User: The target is a YCII-related domain-containing protein from Leuconostoc, and the sequence I have may be just one domain of it.
Target sequence: MKFIEYATPNAGKIKQNDININEVVKQHVAYLEQKNAEGLLVFAGTTTDGAGGLIVYDVSDEATRDRVVQEDPLYLPEVIDIAIHPFETFEDITSR
The starting binder is an 86-residue minibinder.
Starting design: MVSTPEVRKLLRKLERRLERVGREARREGKSARRTVREAYMAFLSSVFNAAVIADDEGLTPEEYAEVVRELRRKYREFAREVRAAA

Here is the predicted structure of the unmutated complex.
Amino acid sequence: MKFIEYATPNAGKIKQNDININEVVKQHVAYLEQKNAEGLLVFAGTTTDGAGGLIVYDVSDEATRDRVVQEDPLYLPEVIDIAIHPFETFEDITSR
Amino acid sequence: MVSTPEVRKLLRKLERRLERVGREARREGKSARRTVREAYMAFLSSVFNAAVIADDEGLTPEEYAEVVRELRRKYREFAREVRAAA
């Protein structure tokens, strides 16, 4: 099952929580590399206008989805606006 | 592009950090892939800092986007140079 994680910077939350952005970013990039090596990462990227980052995962079940999202160092609801949505690629839709 | 003191400071800070990443990579014999990964971390951190500056200074969404595009241009230029030297 595929899902998207869309993360948007929130300046107010960042300032309120005194977050070490450099360390969070470092841990997040390492996390994505680990998920890619596990075969769970379909793709990841950032919008060129700075609106947000998009990650597409492919996982076996909902328990794995919840774990993958919650273990991401960037999953900081107190700092970042995060949206999670089920997802199908064009290839997924058209191959059925 | 908007050119406030804080925006100029942010751009110079990324530039200096990329130069440091490059020097350390040559000194330590790091691969191009590893060097570009470290540069990407610097770039992504600078985007979060740009969002804070944009909020503090009341930048419009388009002004913020222009800052992010300039940060991205500096990262892409650095990454291209690293790969060409590999």
Where does it sit on the target?

Reply: It covers a greasy patch on the target formed by Pro9, Ala11, Ile14, Ile21, Val25, Val29, Leu74 and Ile80, edged by the polar or charged Lys15, Asn22 and Glu33. The binder's second helix lies over that patch, while its third helix faces a target loop running from Thr47 to Ala51. Everything here, structures and outcomes alike, is computed; nothing has been measured in a lab.

User: Start with Asp55Leu, on the binder's second helix. I'm deciding whether to order it. Is it predicted to bind better or worse than the starting design?

Reply: Asp55 rests against the target's Ala11 and forms a salt bridge with its Lys15. The prediction is better binding, so Asp55Leu joins the baseline. Leu55 keeps the Ala11 contact but gives up the salt bridge. The neighbouring Asp56 still pairs with Lys15, which may be why the loss is affordable, and a greasy side chain suits Ala11 better than a charged one.

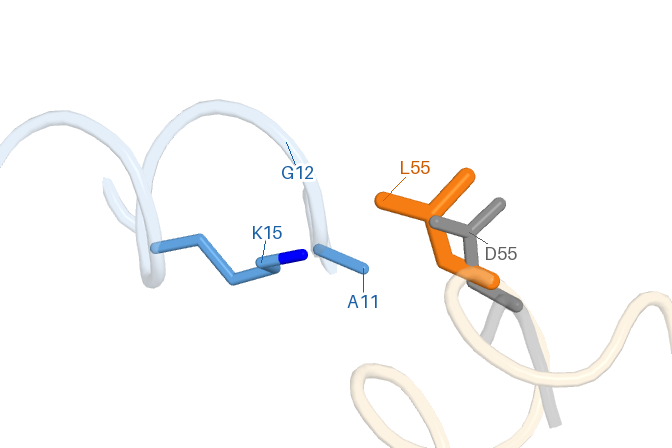
Asp55Leu, old side chain gray and new one orange, with the target's Ala11, Gly12 and Lys15 in blue. Each close-up shows one of several predicted models, with close polar atoms joined by dashes; the text counts only contacts that most of the models share.

User: Next, Phe48Ile, in the middle of the same helix. Should it go into the affinity-maturation round?

Reply: In the baseline, Phe48 reaches the target's Pro9, Ile14, Ile21, Val25, Leu74 and Ile80. No; the change is predicted to undermine binding, and Phe48 stays. Ile48 is still greasy but touches only Ile21. The smaller side chain probably leaves much of the pocket unfilled.

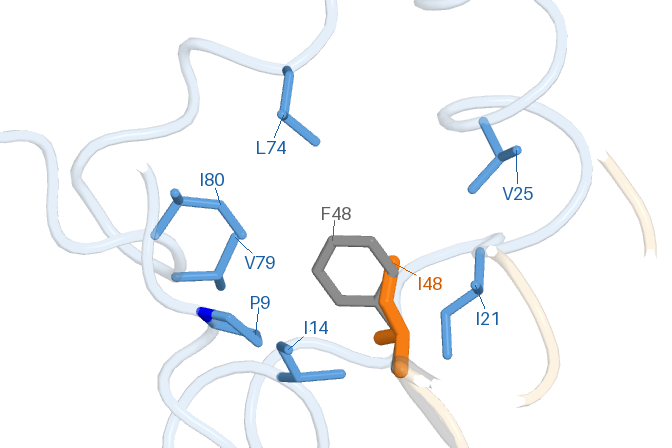
Phe48Ile with the target's Pro9, Ile14, Ile21, Val25, Leu74, Val79 and Ile80.

User: Would Met41Ile, also on helix 2, be considered an affinity-maturing change?

Reply: Met41 lies against the target's Val25, Lys26 and Val29. Yes, it is predicted to mature affinity, and Ile41 is carried forward. The new residue touches the same three target residues, while Ser45 loses a hydrogen bond to Asn22 and Val52 loses its contact with Lys15. The contact list therefore doesn't explain the gain; all it shows is that a different greasy side chain fits here.

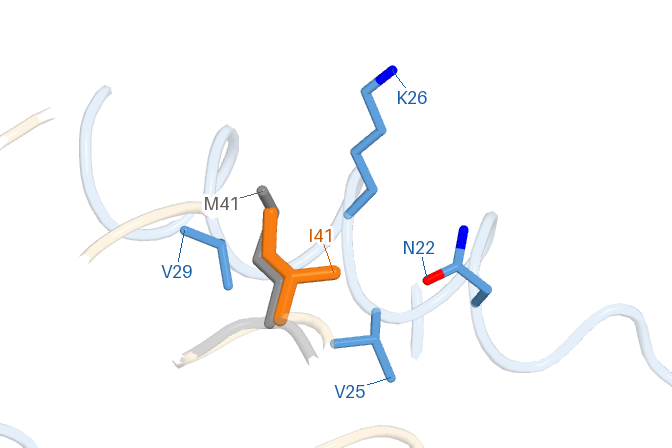
Met41Ile with the target's Asn22, Val25, Lys26 and Val29.

User: Would the Tyr40Gly design bind the target less well than the baseline?

Reply: Tyr40, one position earlier on helix 2, packs against the target's Val29. Yes, much less well by prediction, so Tyr40 is kept. Gly40 has no side chain to offer and makes no lasting contact, and the binder's Arg37 also loses its packing on Val29. Glycine tends to loosen helices too, which may add to the damage.

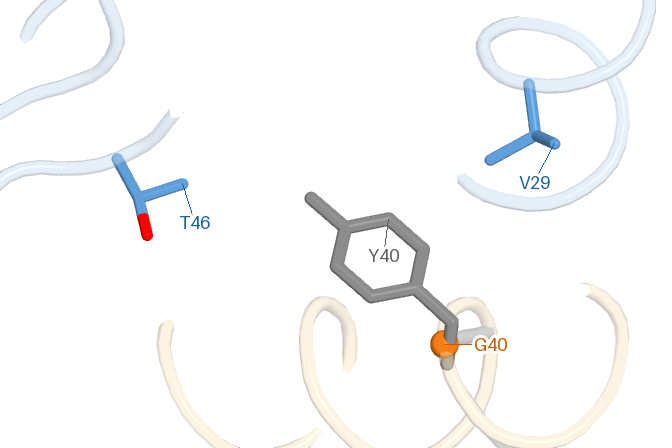
Tyr40Gly with the target's Val29 and Thr46.

User: Moving to helix 3, does Ala65Val hurt the binder's predicted binding?

Reply: Ala65 is a small residue sitting against the target's Asp49. Yes, the model expects weaker binding, and the baseline doesn't change. Val65 still touches Asp49 and nothing else is gained or lost, so the contacts don't account for the drop. The added bulk may simply be unwelcome beside the loop.

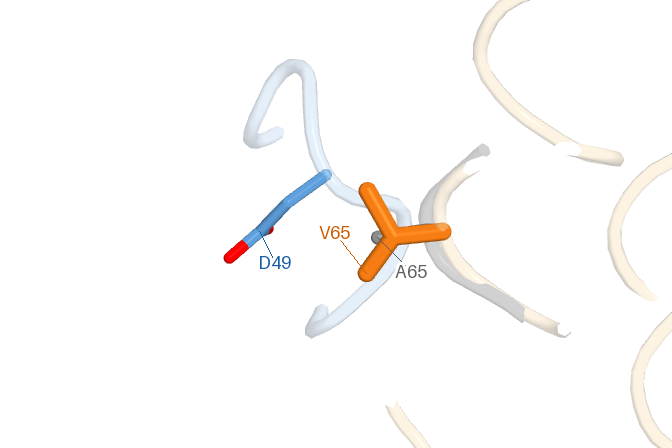
Ala65Val with the target's Asp49.

User: Is Asn49Phe, back on helix 2, deleterious to binding of the target?

Reply: Asn49 makes only marginal contact with the target's Ile21. No, the change is predicted to be neutral, and Asn49 stays. Phe49 packs properly on Ile21, and Ser45 picks up a hydrogen bond and packing with Asn22. More contact on paper brings no expected benefit, perhaps because this position lies at the edge of the patch.

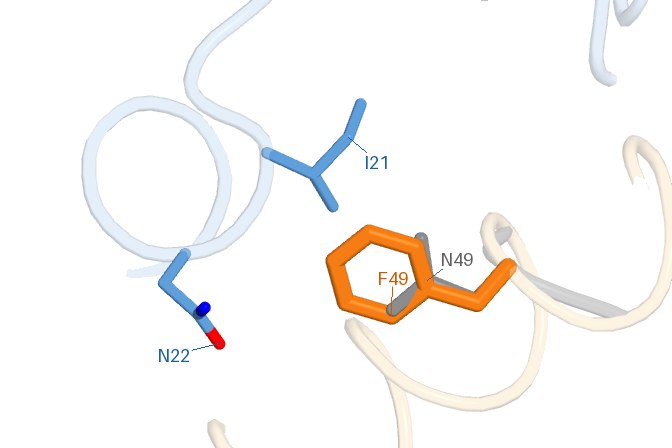
Asn49Phe with the target's Ile21 and Asn22.

User: Now Phe48His, which keeps a ring at that central position. Is it predicted to bind better or worse than the baseline?

Reply: Phe48 is the residue that touches six greasy target residues. Worse, and by a wide margin in the prediction, so Phe48 remains. His48 holds on to Pro9, Ile14 and Ile21 but loses Val25, Leu74 and Ile80. New contacts by Ser45 and Val52 don't make up for it. Histidine is polar, and burying it among greasy side chains is likely costly.

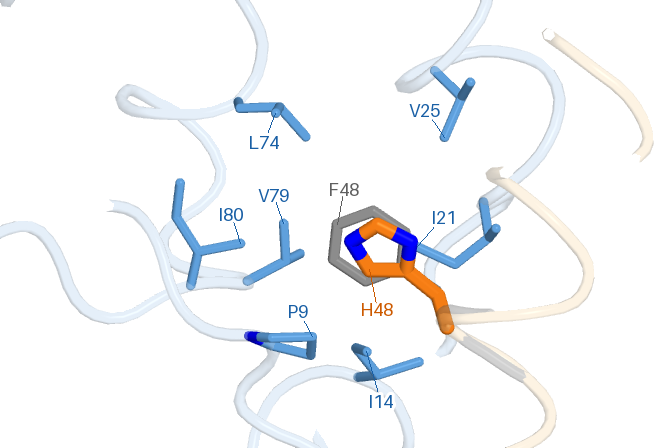
Phe48His with the target's Pro9, Ile14, Ile21, Val25, Leu74, Val79 and Ile80.

User: Should Ser45Leu go into the affinity-maturation round? It puts a greasy residue near a greasy patch.

Reply: Ser45 sits close to the target's Ile21, Asn22 and Val25, with only slight contact. No; it is predicted to undermine binding severely, and Ser45 is retained. Leu45 does pack on Ile21 and Asn22, but the binder's Arg17 loses its hydrogen bond to Asn22 and Phe48 loses touch with Leu74. The larger side chain probably crowds a tight spot and disturbs its neighbours.

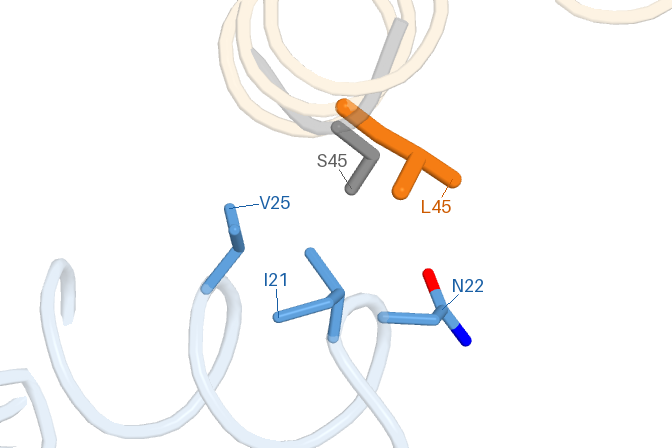
Ser45Leu with the target's Ile21, Asn22 and Val25.

User: Would Val68Thr, on helix 3, count as affinity-maturing?

Reply: Val68 packs against the target's Asp49 and Gly50. No, affinity is predicted to stay flat, so Val68 stays. Thr68 keeps its packing on Gly50, and its side chain hydrogen-bonds to the backbone of Asp49 and Gly50. The two residues are similar in size, and the new polar contacts may roughly offset the lost greasy one.

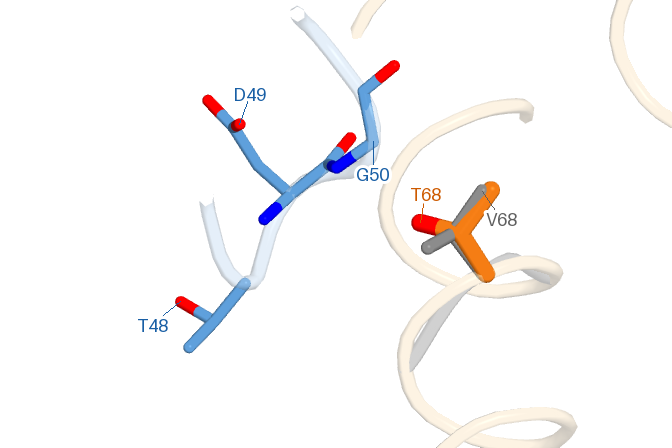
Val68Thr with the target's Thr48, Asp49 and Gly50.

User: Would the Arg69Met design bind less well than the baseline?

Reply: Arg69 only grazes the target's Thr48 and Asp49. No, about as well, according to the prediction, and Arg69 is kept. Met69 packs more firmly on both residues but gives up a positive charge near the acidic Asp49, so gain and loss may cancel.

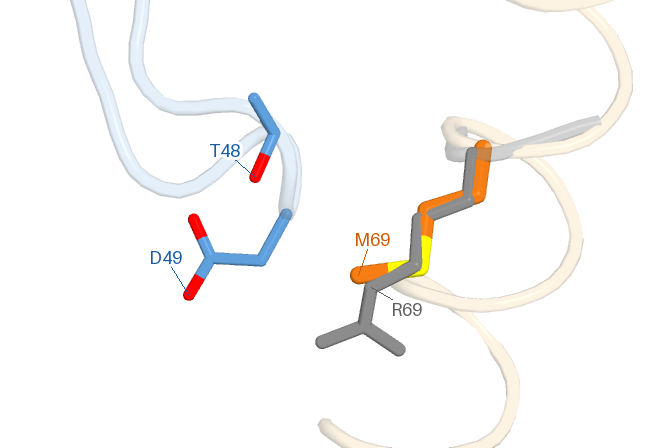
Arg69Met with the target's Thr48 and Asp49.

User: Back to helix 2: does Ile41Glu hurt predicted binding?

Reply: Ile41, carried forward earlier, packs on the target's Val25, Lys26 and Val29. Yes, binding is expected to drop, and Ile41 stays. Glu41 touches the same three residues, and Ser45 and Val52 even gain contacts with Asn22 and Lys15. The likely problem is a charge set against two valines, which the nearby Lys26 doesn't fully repay.

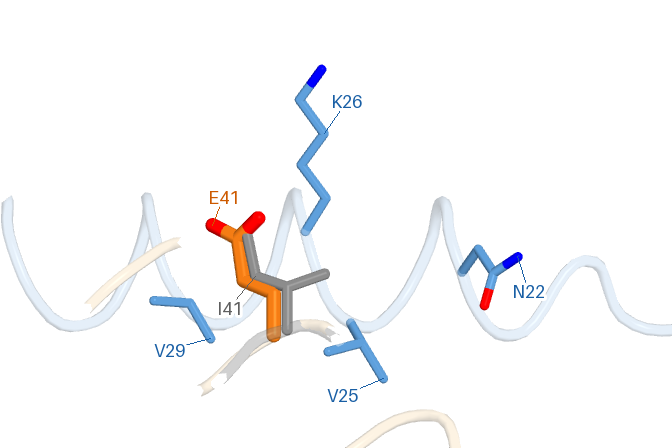
Ile41Glu with the target's Asn22, Val25, Lys26 and Val29.

User: Is Tyr64Phe, which removes just a hydroxyl on helix 3, deleterious?

Reply: Tyr64 packs on the target's Gly50 and hydrogen-bonds to its backbone. No, the change is predicted to be neutral, and the baseline keeps Tyr64. Phe64 preserves the packing and loses the hydrogen bond, which suggests that this bond adds little in the model.

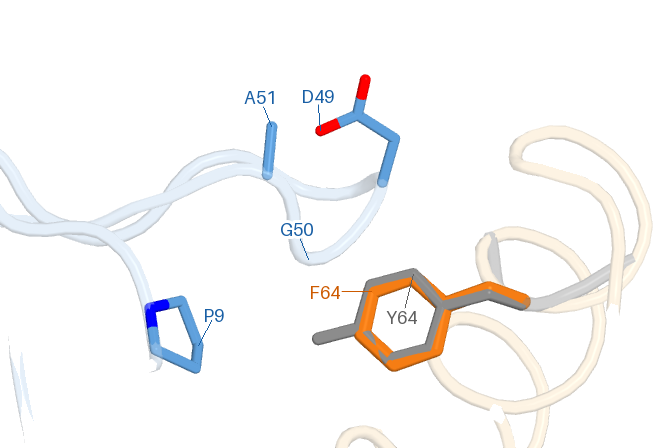
Tyr64Phe with the target's Pro9, Asp49, Gly50 and Ala51.

User: What about going smaller with Ala65Gly? Is it predicted to be better or worse than the baseline?

Reply: Ala65 has its single contact with the target's Asp49. Neither; the prediction is about the same, and Ala65 stays. Gly65 has only faint contact with Thr48 and Asp49, while Arg69 now packs on Asp49, which may compensate. Beside the valine result, this hints that the position tolerates less bulk more readily than more.

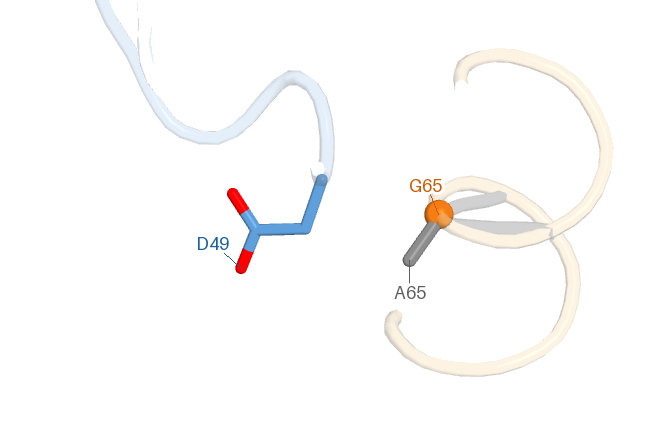
Ala65Gly with the target's Asp49.

User: Should Ile41Arg, the opposite charge at position 41, go into the affinity-maturation round?

Reply: Ile41 makes the same contacts as before, with the target's Val25, Lys26 and Val29. No; it is predicted to undermine binding badly, and Ile41 holds its place. Arg41 still touches all three, and Ser45 gains a hydrogen bond to Asn22. Here a positive charge faces both greasy valines and the like-charged Lys26, which may explain why it fares worse than glutamate.

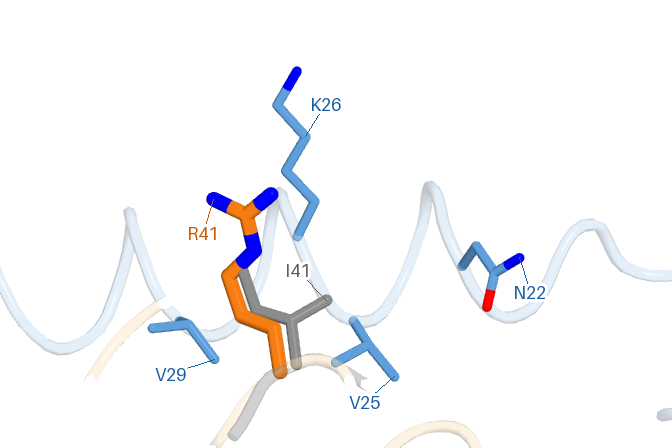
Ile41Arg with the target's Asn22, Val25, Lys26 and Val29.

User: Would Leu55Pro be considered an affinity-maturing change?

Reply: Leu55, also carried forward, packs on the target's Ala11. No, it is predicted to erode affinity, so Leu55 remains. Pro55 still touches Ala11, but Phe48 loses Ile14, Val52 swaps Ala11 for Lys15, and Asp56 no longer packs on Lys15. Proline fits poorly inside a helix, so a disturbed helix is the likely cause.

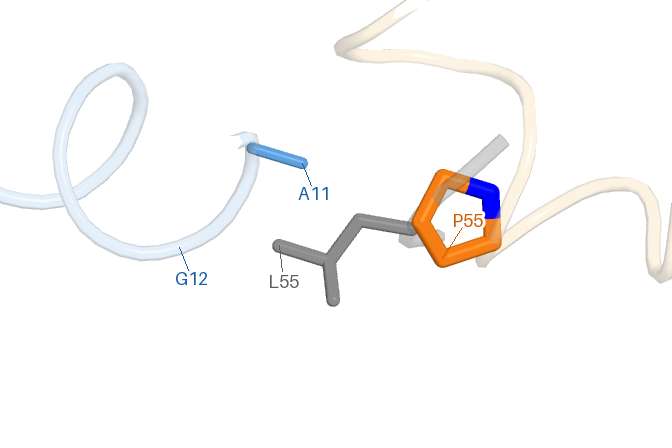
Leu55Pro with the target's Ala11 and Gly12.

User: Would the Arg72Thr design, on helix 3, bind less well?

Reply: Arg72 hydrogen-bonds to the target's Thr46 and to the backbone of Thr47, and packs on Thr48. No, about as well by prediction, and Arg72 is kept. Thr72 retains only the Thr48 packing. Those hydrogen bonds seem to be worth little here, perhaps because they are exposed to water.

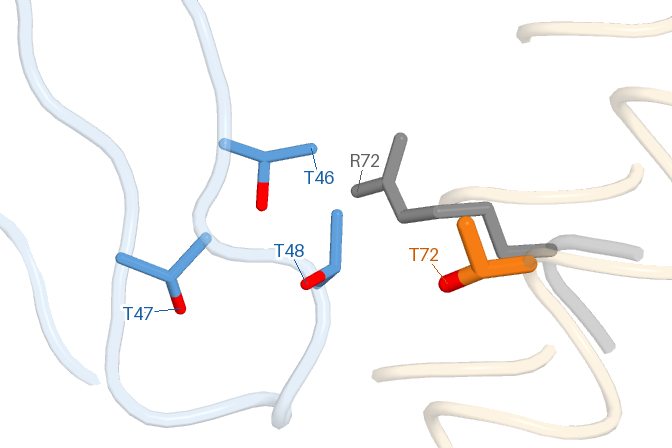
Arg72Thr with the target's Thr46, Thr47 and Thr48.

User: And does Ser45Pro hurt predicted binding?

Reply: Ser45 still sits lightly beside the target's Ile21, Asn22 and Val25. Yes, binding is expected to fall, and Ser45 stays. Pro45 packs on Asn22 and Val25, yet Ile41 loses Val25, and Phe48 loses both Ile14 and Val25. As at position 55, proline probably disrupts the helix that positions these residues.

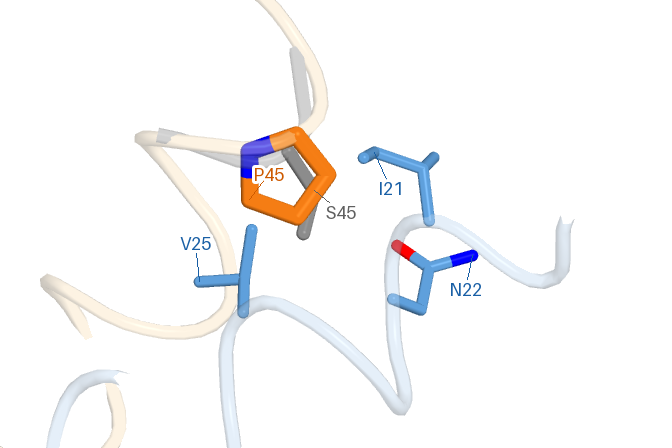
Ser45Pro with the target's Ile21, Asn22 and Val25.

User: So which design comes out on top?

Reply: The one carrying Asp55Leu/Met41Ile, predicted to bind far better than the starting design. Each change was also favored when it was added.
Final design: MVSTPEVRKLLRKLERRLERVGREARREGKSARRTVREAYIAFLSSVFNAAVIALDEGLTPEEYAEVVRELRRKYREFAREVRAAA

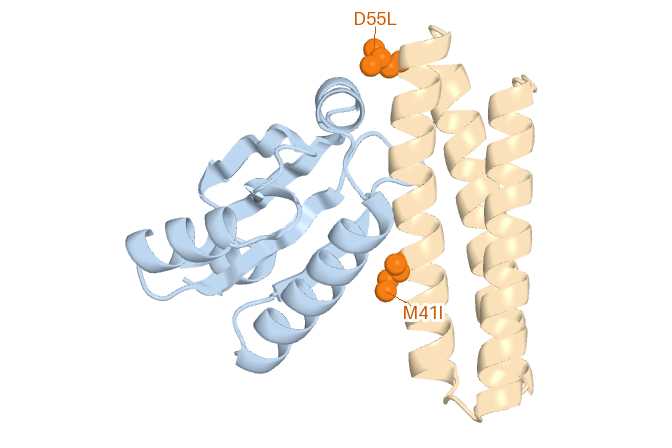
The whole final complex, target pale blue and binder pale orange, with the changed side chains as orange spheres.

User: What does this target want from a binder?

Reply: The predictions favor a well-formed, greasy second helix. Position 48 carries the most contact and wants a large, greasy aromatic: isoleucine is too small and histidine too polar. Position 41 wants an uncharged, greasy side chain, with isoleucine favored over methionine and either charge disfavored. Position 40 needs a real side chain against Val29; tyrosine serves, though only glycine was tried in its place. Position 55 favors leucine over aspartate beside Ala11, while Asp56 keeps the salt bridge to Lys15. Position 45 should stay small, since leucine costs a great deal, and proline is best avoided there and at 55.

The third helix looks more forgiving. Positions 64, 68, 69 and 72 each accept the one substitution tried, with little predicted effect, and position 65 should stay small. The broader lesson is that added contacts don't guarantee tighter predicted binding: what matters more is greasy side chains of the right size over the greasy patch, with charge kept for partners such as Lys15 and Glu33.